The target is a Rieske domain-containing protein from Actinomycetota.

Target sequence: MSGVVVGRVDEIPVGEGRTFTVDGEQVAVYRMRDGSLRALGAVCPHLGGPLADGLTDDDAVVCPLHGRTYDLATGAELTGSGPGVCTHPVGAEPDGSIHISACRARTKP

Starting minibinder sequence: PSPKIRRKVEEIIAKQKRNFIEQNPGASEKDVEPKEKALRRVMRIMARELSEEDFDELLELLKPARNPAEMIKTYKAFRRLKQ

Computed backbone of the complex, before any changes:
């Protein structure tokens, strides 16, 4: 899997997200309770809210600024209010390193 | 969750829905439904992260919140105090 190594899984508390910079782009990586990782563009399209700081459940992240909600698997905006965010392929190596690839595809309006 | 806690949650959700409609004249049920869904998700996340006693206490602090952003901000401050 090609990508850029950005940090380590143990930097992210379980159930939370952390922002990493990948080629000048801010990407939020979320550490899920089941051990998987999800990665979305870190900037909420609404008013630039910090998605890495949002509240997450197993399926979605809620932006802390105005409550816009995004599907962690697809990046789709779930409240019907606007565009989604990019998703990024992300994974952890056995040594705990995180690798992130470029934006996969955007959910367009 | 207890019946009292459920009533407090429903009261806060109802208040936030009224605030949204007041701030967005002409909003339909279709405009409100996604906002309500997001609010309920926020409440579920908060309830999962706190004991029932702490969640009950938090709900009192959420009553004056004017919008969901204030609710999330209040929750984060409250959580820090409980750690």
């Amino acid at each position: 899997m090609s990508g850029v190594v950005v940090g380590r899984v143990d930097e992210i508390p379980v159930g939370e997200g952390r922002t990493f910079t990948v080629d000048g782009e801010q990407v939020a990586v979320y550490r899920m309770r089941d051990g998987s990782l999800r990665a979305l563009g870190a900037v909420c399209p609404h008013l630039g809210g910090p998605l890495a700081d949002g509240l997450t459940d197993d399926d979605a992240v809620v932006c802390p600024l105005h409550g816009r909600t995004y599907d962690l698997a697809t990046g789709a905006e779930l409240t019907g209010s606007g565009p989604g965010v990019c998703t990024h392929p992300v994974g952890a190596e056995p040594d705990g390193s995180i690798h992130i690839s470029a934006c996969r595809a955007r959910t367009k309006p | 969750p207890s019946p009292k806690i459920r009533r407090k949650v429903e009261e806060i959700i109802a208040k936030q829905k009224r605030n949204f409609i007041e701030q967005n004249p002409g909003a339909s049920e279709k405009d409100v439904e996604p906002k309500e869904k997001a609010l309920r998700r926020v409440m579920r996340i908060m309830a999962r992260e706190l004991s029932e006693e702490d969640f009950d206490e938090l709900l009192e602090l959420l009553k004056p919140a004017r919008n969901p952003a204030e609710m999330i901000k209040t929750y984060k401050a409250f959580r820090r105090l409980k750690q």

All structures and binding outcomes described here are computed predictions, with no experimental measurements behind them.

In round 1, the starting binder is altered by V42A, in helix 2. Its predicted grip on the target stays about as it was. V42 rests against target V62, whereas the shorter alanine only grazes target L55. The interface appears to tolerate losing this small hydrophobic contact, and the starting design remains the current lead.

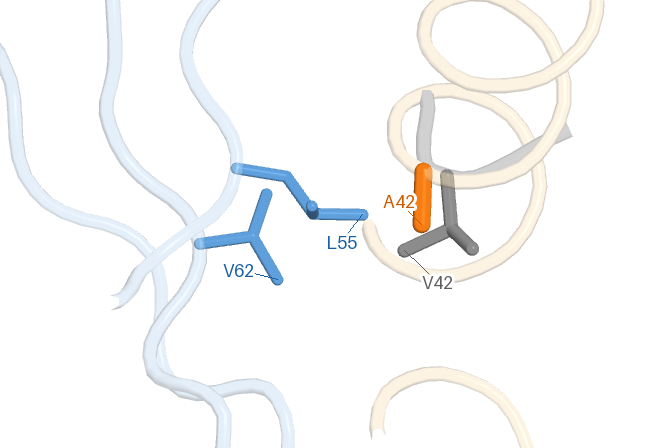
Binder change V42A beside target L55 and V62, with the old side chain in gray, the new one in orange and target residues in blue. The close-ups each come from a single predicted structure, whose polar contacts are dashed; the discussion ignores those that don't recur across predictions.

Round 2 assesses the E22R variant, which is predicted to bind about as strongly as the current lead. This helix 1 position makes no lasting contact with the target as either glutamate or arginine, which probably explains why reversing its charge matters so little. The change is not kept.

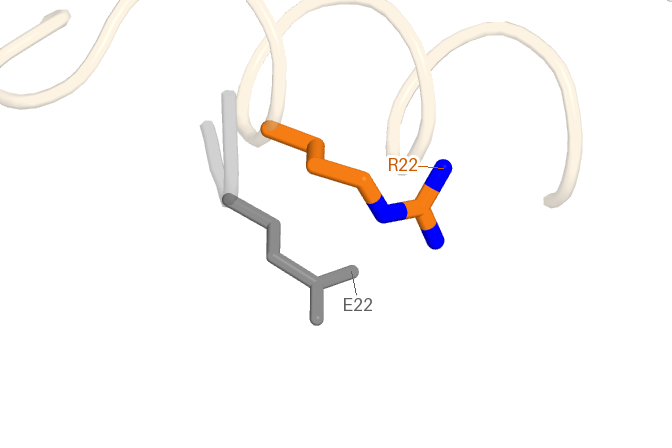
Binder change E22R, with no target residue near enough to be drawn.

The round 3 variant combines A38K in helix 2 with I72M in helix 4 and, modelled in complex with the target, is seemingly a weaker binder. Beforehand, A38 lightly brushes target G67 and T69, while I72 lies against target L55 and P64. The variant cannot be placed on the target reliably, so it offers no new contacts to interpret, and neither change can be blamed alone. Both are dropped.

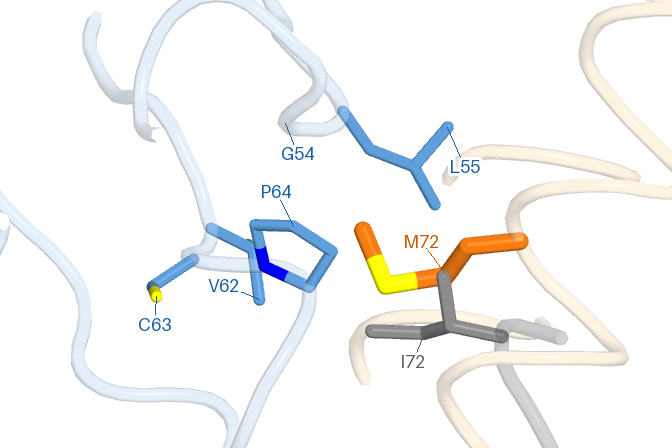
Binder change I72M with target G54, L55, V62, C63 and P64.

In round 4, K35N and A69M together make predicted binding stronger. In helix 2, K35 sits near target R68, another positive charge; the neutral asparagine removes that pairing and just reaches target H66. In helix 4, A69 only skims target P64 and L65, whereas M69 settles against both and against target P50, and its backbone hydrogen-bonds to that of target P64. Relief of repulsion and fuller hydrophobic packing are both plausible causes, and this round does not separate them. The double variant becomes the current lead.

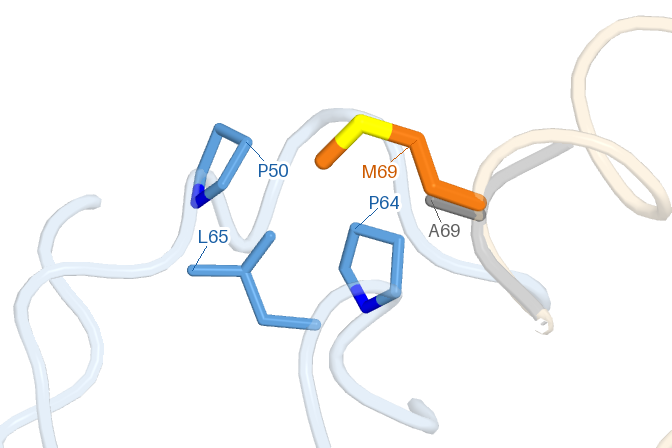
Binder change A69M with target P50, P64 and L65, the old binder superimposed on the new pose.

Round 5 alters the binder by M69I, and its modelled grip on the target loosens. Isoleucine still meets target P64 and L65, but both the contact with target P50 and the backbone hydrogen bond are gone. Taken with the sparse contacts of alanine, this suggests that the site favors the reach of a long, unbranched hydrophobic side chain. M69 is retained.

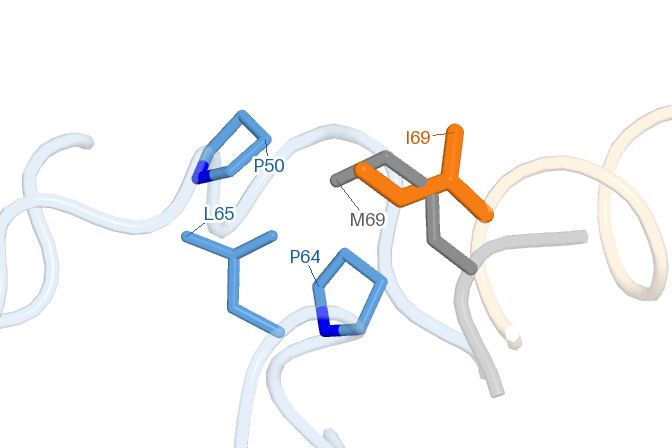
Binder change M69I with target P50, P64 and L65.

Round 6 examines P64G, in a loop of the binder; the variant is expected to bind about as well as the current lead. Neither the proline nor the glycine keeps up any contact with the target. Whatever backbone freedom glycine adds seems to have little bearing on the interface, and the binder keeps its proline.

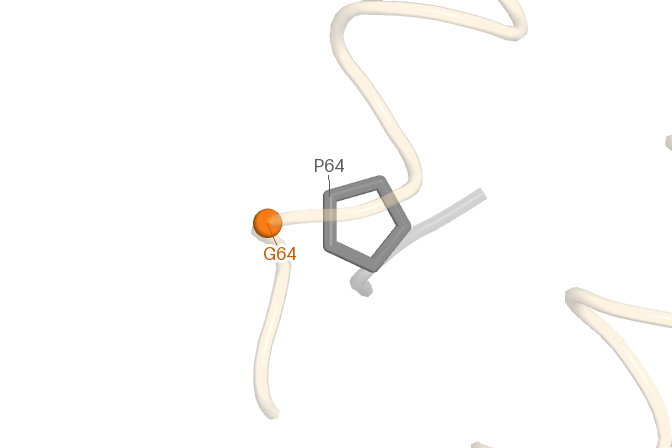
Binder change P64G, with no target residue within drawing range.

The P68M variant of round 7, modelled with the target, appears to be a far stronger binder. P68, in helix 4, makes only glancing contact with target P64, while M68 lies against target G67. Elsewhere, binder N24 gains a hydrogen bond to target H66. Glycine leaves its backbone exposed, and a flexible methionine may cover that surface in a way the compact proline ring cannot. P68M joins K35N and A69M in the current lead.

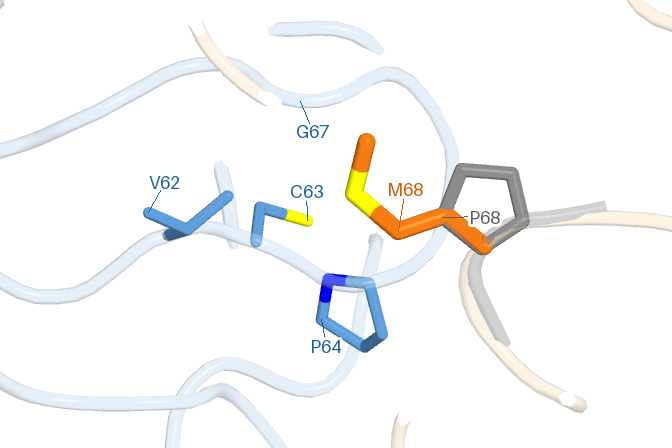
Binder change P68M with target V62, C63, P64 and G67.

In round 8, I72K makes computed binding weaker. I72 sits against the nonpolar target residues L55 and P64; lysine keeps L55 but trades P64 for target D53. Nearby in helix 4, M69 loses contact with target L65, and K76 loses its hydrogen bonds to the backbone of target D53 and G54. Binder R41 gains contact with target V62 and binder R48 a salt bridge to target D58, apparently without compensating. A charge on this hydrophobic patch probably unsettles helix 4, and I72 stays.

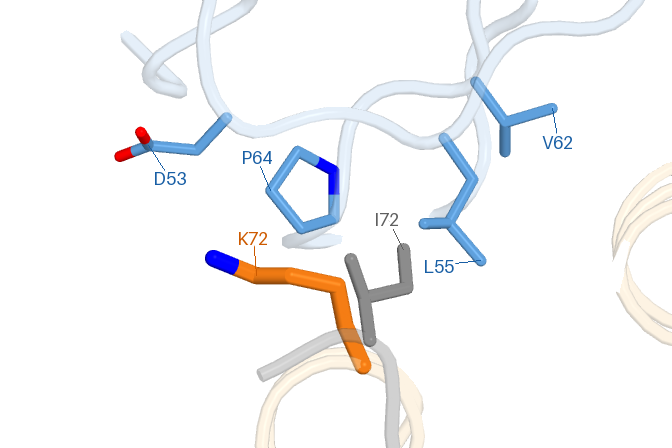
Binder change I72K with target D53, L55, V62 and P64.

In round 9, the binder is altered by R41V in helix 2 and R79M in helix 4. Its predicted hold on the target is thereby loosened. R41 forms a salt bridge with target D57 and leans on target T69, whereas valine merely grazes target V62. M79 removes a positive charge from beside target R33 but makes no stable contact itself. Binder R48 picks up a salt bridge to D57, while binder F20 and N24 lose target H66 and binder P34 loses target T79. Removing R41 is a plausible cause, though the pair does not isolate it, and neither change is kept.

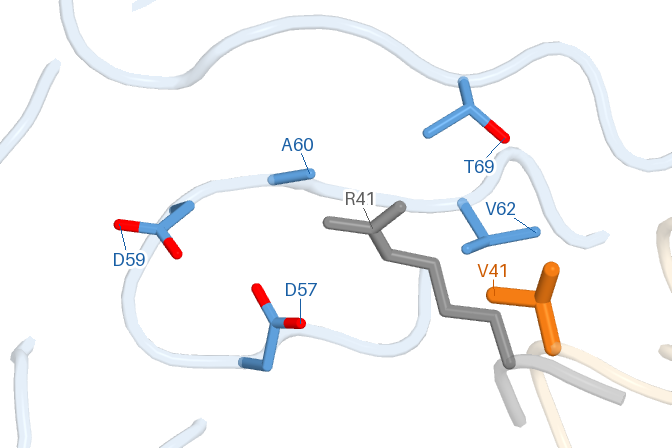
Binder change R41V with target D57, D59, A60, V62 and T69.

Round 10 assesses F20Q together with R41I; the variant is predicted to bind less strongly than the current lead. F20, in helix 1, rests on target H66, a contact that glutamine does not sustain. I41 cannot form the salt bridge to target D57 and scarcely reaches target V62. Binder R48 again pairs with D57, but binder N24, P34 and V42 lose their contacts with target H66, T79 and V62, respectively. Either change could contribute, and both are discarded.

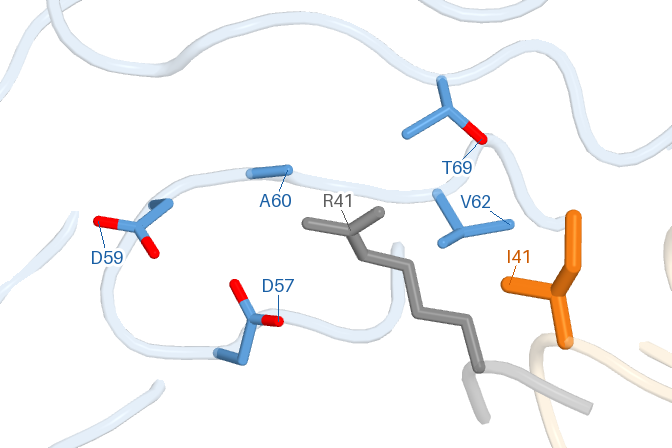
Binder change R41I with target D57, D59, A60, V62 and T69.

Modelled in the complex, the R79D variant of round 11 is seemingly no different as a binder. R79 lies close to the like-charged target R33, and aspartate turns that encounter into a salt bridge. Such a swap would ordinarily look favorable, so the contacts do not explain the result. The current lead keeps R79.

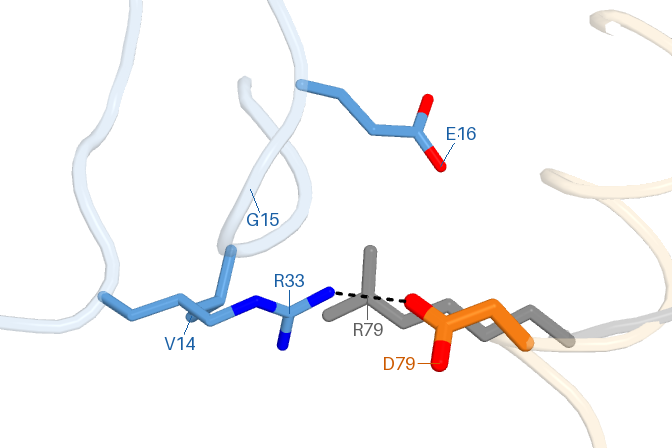
Binder change R79D with target V14, G15, E16 and R33.

In round 12, Y75T makes no clear difference to predicted binding. Threonine, like tyrosine, touches target L55 from helix 4. Binder K37 gains packing and a hydrogen bond to the backbone at target T79, and binder R79 bonds to the backbone of target T56. In exchange, binder F20 and N24 let go of target H66, and binder P34 of target T79. These shifts may roughly cancel, and the aromatic ring appears dispensable. The change is not carried forward.

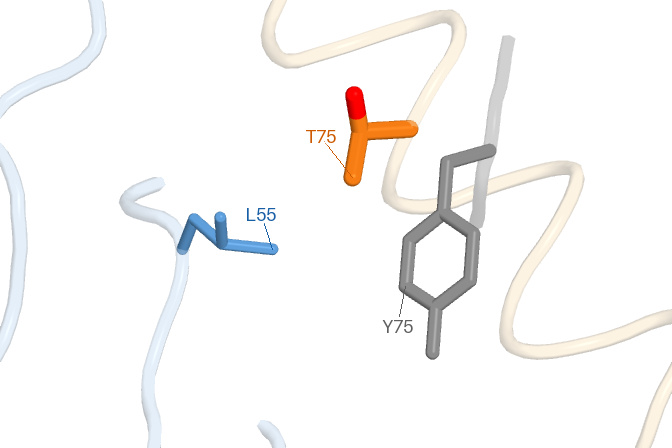
Binder change Y75T with target L55.

Round 13 alters the binder by A38Y, and its computed grip slackens. In the current lead, A38 fits against target G67. Tyrosine spreads over target H66, G67 and T79, but its neighbors in helix 2 lose contacts, P34 with target T79 and R41 with target T69. The ring probably props the helix away from a surface that it otherwise approaches closely, so touching more of the target brings no benefit. The change is rejected.

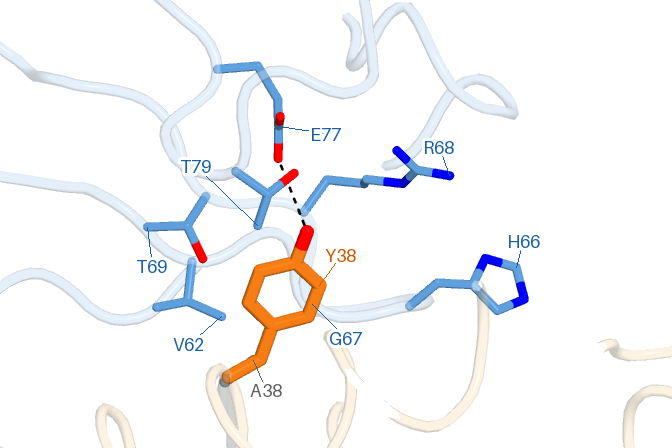
Binder change A38Y with target V62, H66, G67, R68, T69, E77 and T79.

Round 14 tests F20N, and the variant is expected to bind about as strongly as the current lead. Asparagine gives up the contact of F20 with target H66. The hydrogen bond from binder N24 also goes, as do the contacts of binder P34 with target T79 and binder M68 with target G67. However, binder E33 and P34 now meet H66, and E33 forms a salt bridge with target R68, which may make up the difference. F20 is retained, although it seems replaceable.

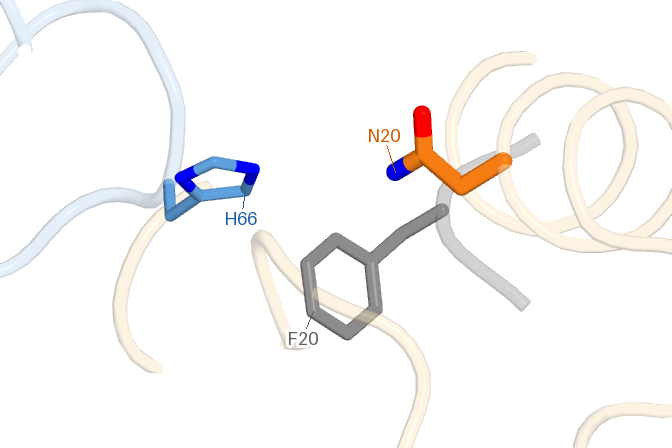
Binder change F20N with target H66.

The A38G variant of round 15, modelled in complex with the target, is seemingly a much stronger binder. A38 presses on target G67, while glycine only brushes target V62, G67 and T69. The new packing comes from its neighbors: binder P34 meets target R68, binder K37 meets target T79, and binder R41 meets target V62. Removing the methyl group probably lets helix 2 seat more closely, a reading consistent with the poorer predictions for tyrosine and for the lysine-containing pair. A38G is carried into the current lead.

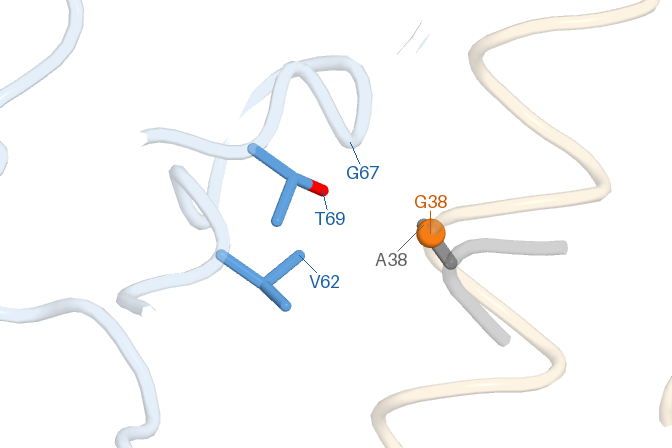
Binder change A38G with target V62, G67 and T69.

In round 16, R41I on its own makes predicted binding weaker. Isoleucine preserves the packing against target V62 and T69 but loses the salt bridge to target D57, and binder E49 no longer rests against target R33. With the local packing intact, the missing charge pair is the likeliest cause, which also fits rounds 9 and 10. R41 stays.

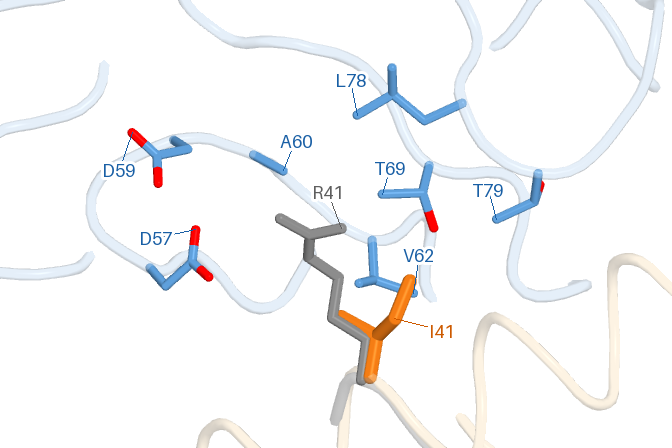
Binder change R41I with target D57, D59, A60, V62, T69, L78 and T79.

In round 17, the binder is altered by K37R, which leaves its modelled grip much as it was. Lysine and arginine both reach from helix 2 to lie against target T79. Both are long and positively charged, and they seem to serve equally well here. The current lead is unchanged.

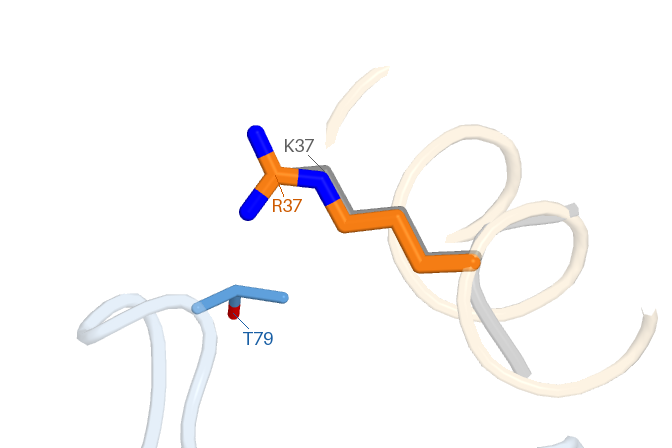
Binder change K37R with target T79.

Round 18 assesses I45T; the variant is predicted to bind about as well as the current lead. I45, in helix 2, spans target L55, T56 and D57, whereas the smaller, more polar threonine touches only L55. Binder I72 gains a contact with target G54, which may partly offset the loss. The change is not adopted.

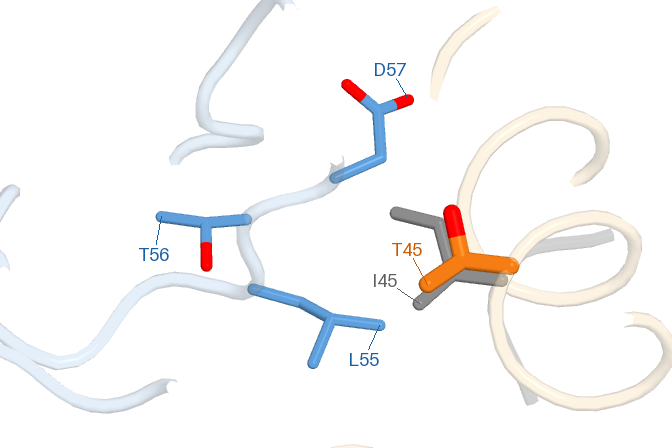
Binder change I45T with target L55, T56 and D57.

The best design overall is the round 15 variant, which carries K35N, A38G, P68M and A69M. Its interface is modelled with confidence, and it is predicted to bind far more strongly than the starting design.

Final sequence: PSPKIRRKVEEIIAKQKRNFIEQNPGASEKDVEPNEKGLRRVMRIMARELSEEDFDELLELLKPARNMMEMIKTYKAFRRLKQ

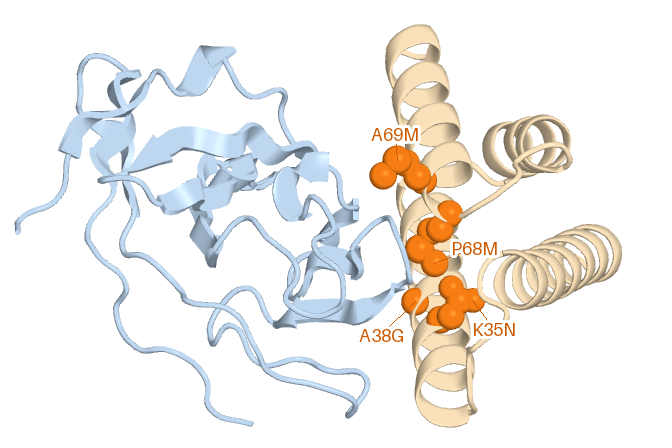
The whole final complex, with the target in pale blue, the binder in pale orange and the side chains that differ from the start as orange spheres.

The predictions favor a binder that lays helices 2 and 4 across the target's nonpolar surface at P50, L55, V62, P64 and L65 and over the exposed backbone at G67. On helix 4, they favor methionine at position 68 to cover target G67, methionine at 69 to reach target P50, and the hydrophobic I72 against target L55 and P64. On helix 2, they favor glycine at 38, apparently for close approach, and arginine at 41 to pair with target D57. A neutral N35, which in the final design hydrogen-bonds to the backbone of target H66, avoids a like charge near target R68, although its own contribution is not isolated.

Binder V42, I45, M46 and Y75 complete the packing around target L55, and positions 42, 45 and 75 each tolerate the smaller residue tried there. The single changes at binder positions 20, 22, 37, 64 and 79 have little predicted effect, even when one adds a salt bridge. What the predictions disfavor in the binder is bulk at 38, an uncharged branched residue in place of R41, the shorter isoleucine at 69 and a charged lysine at 72.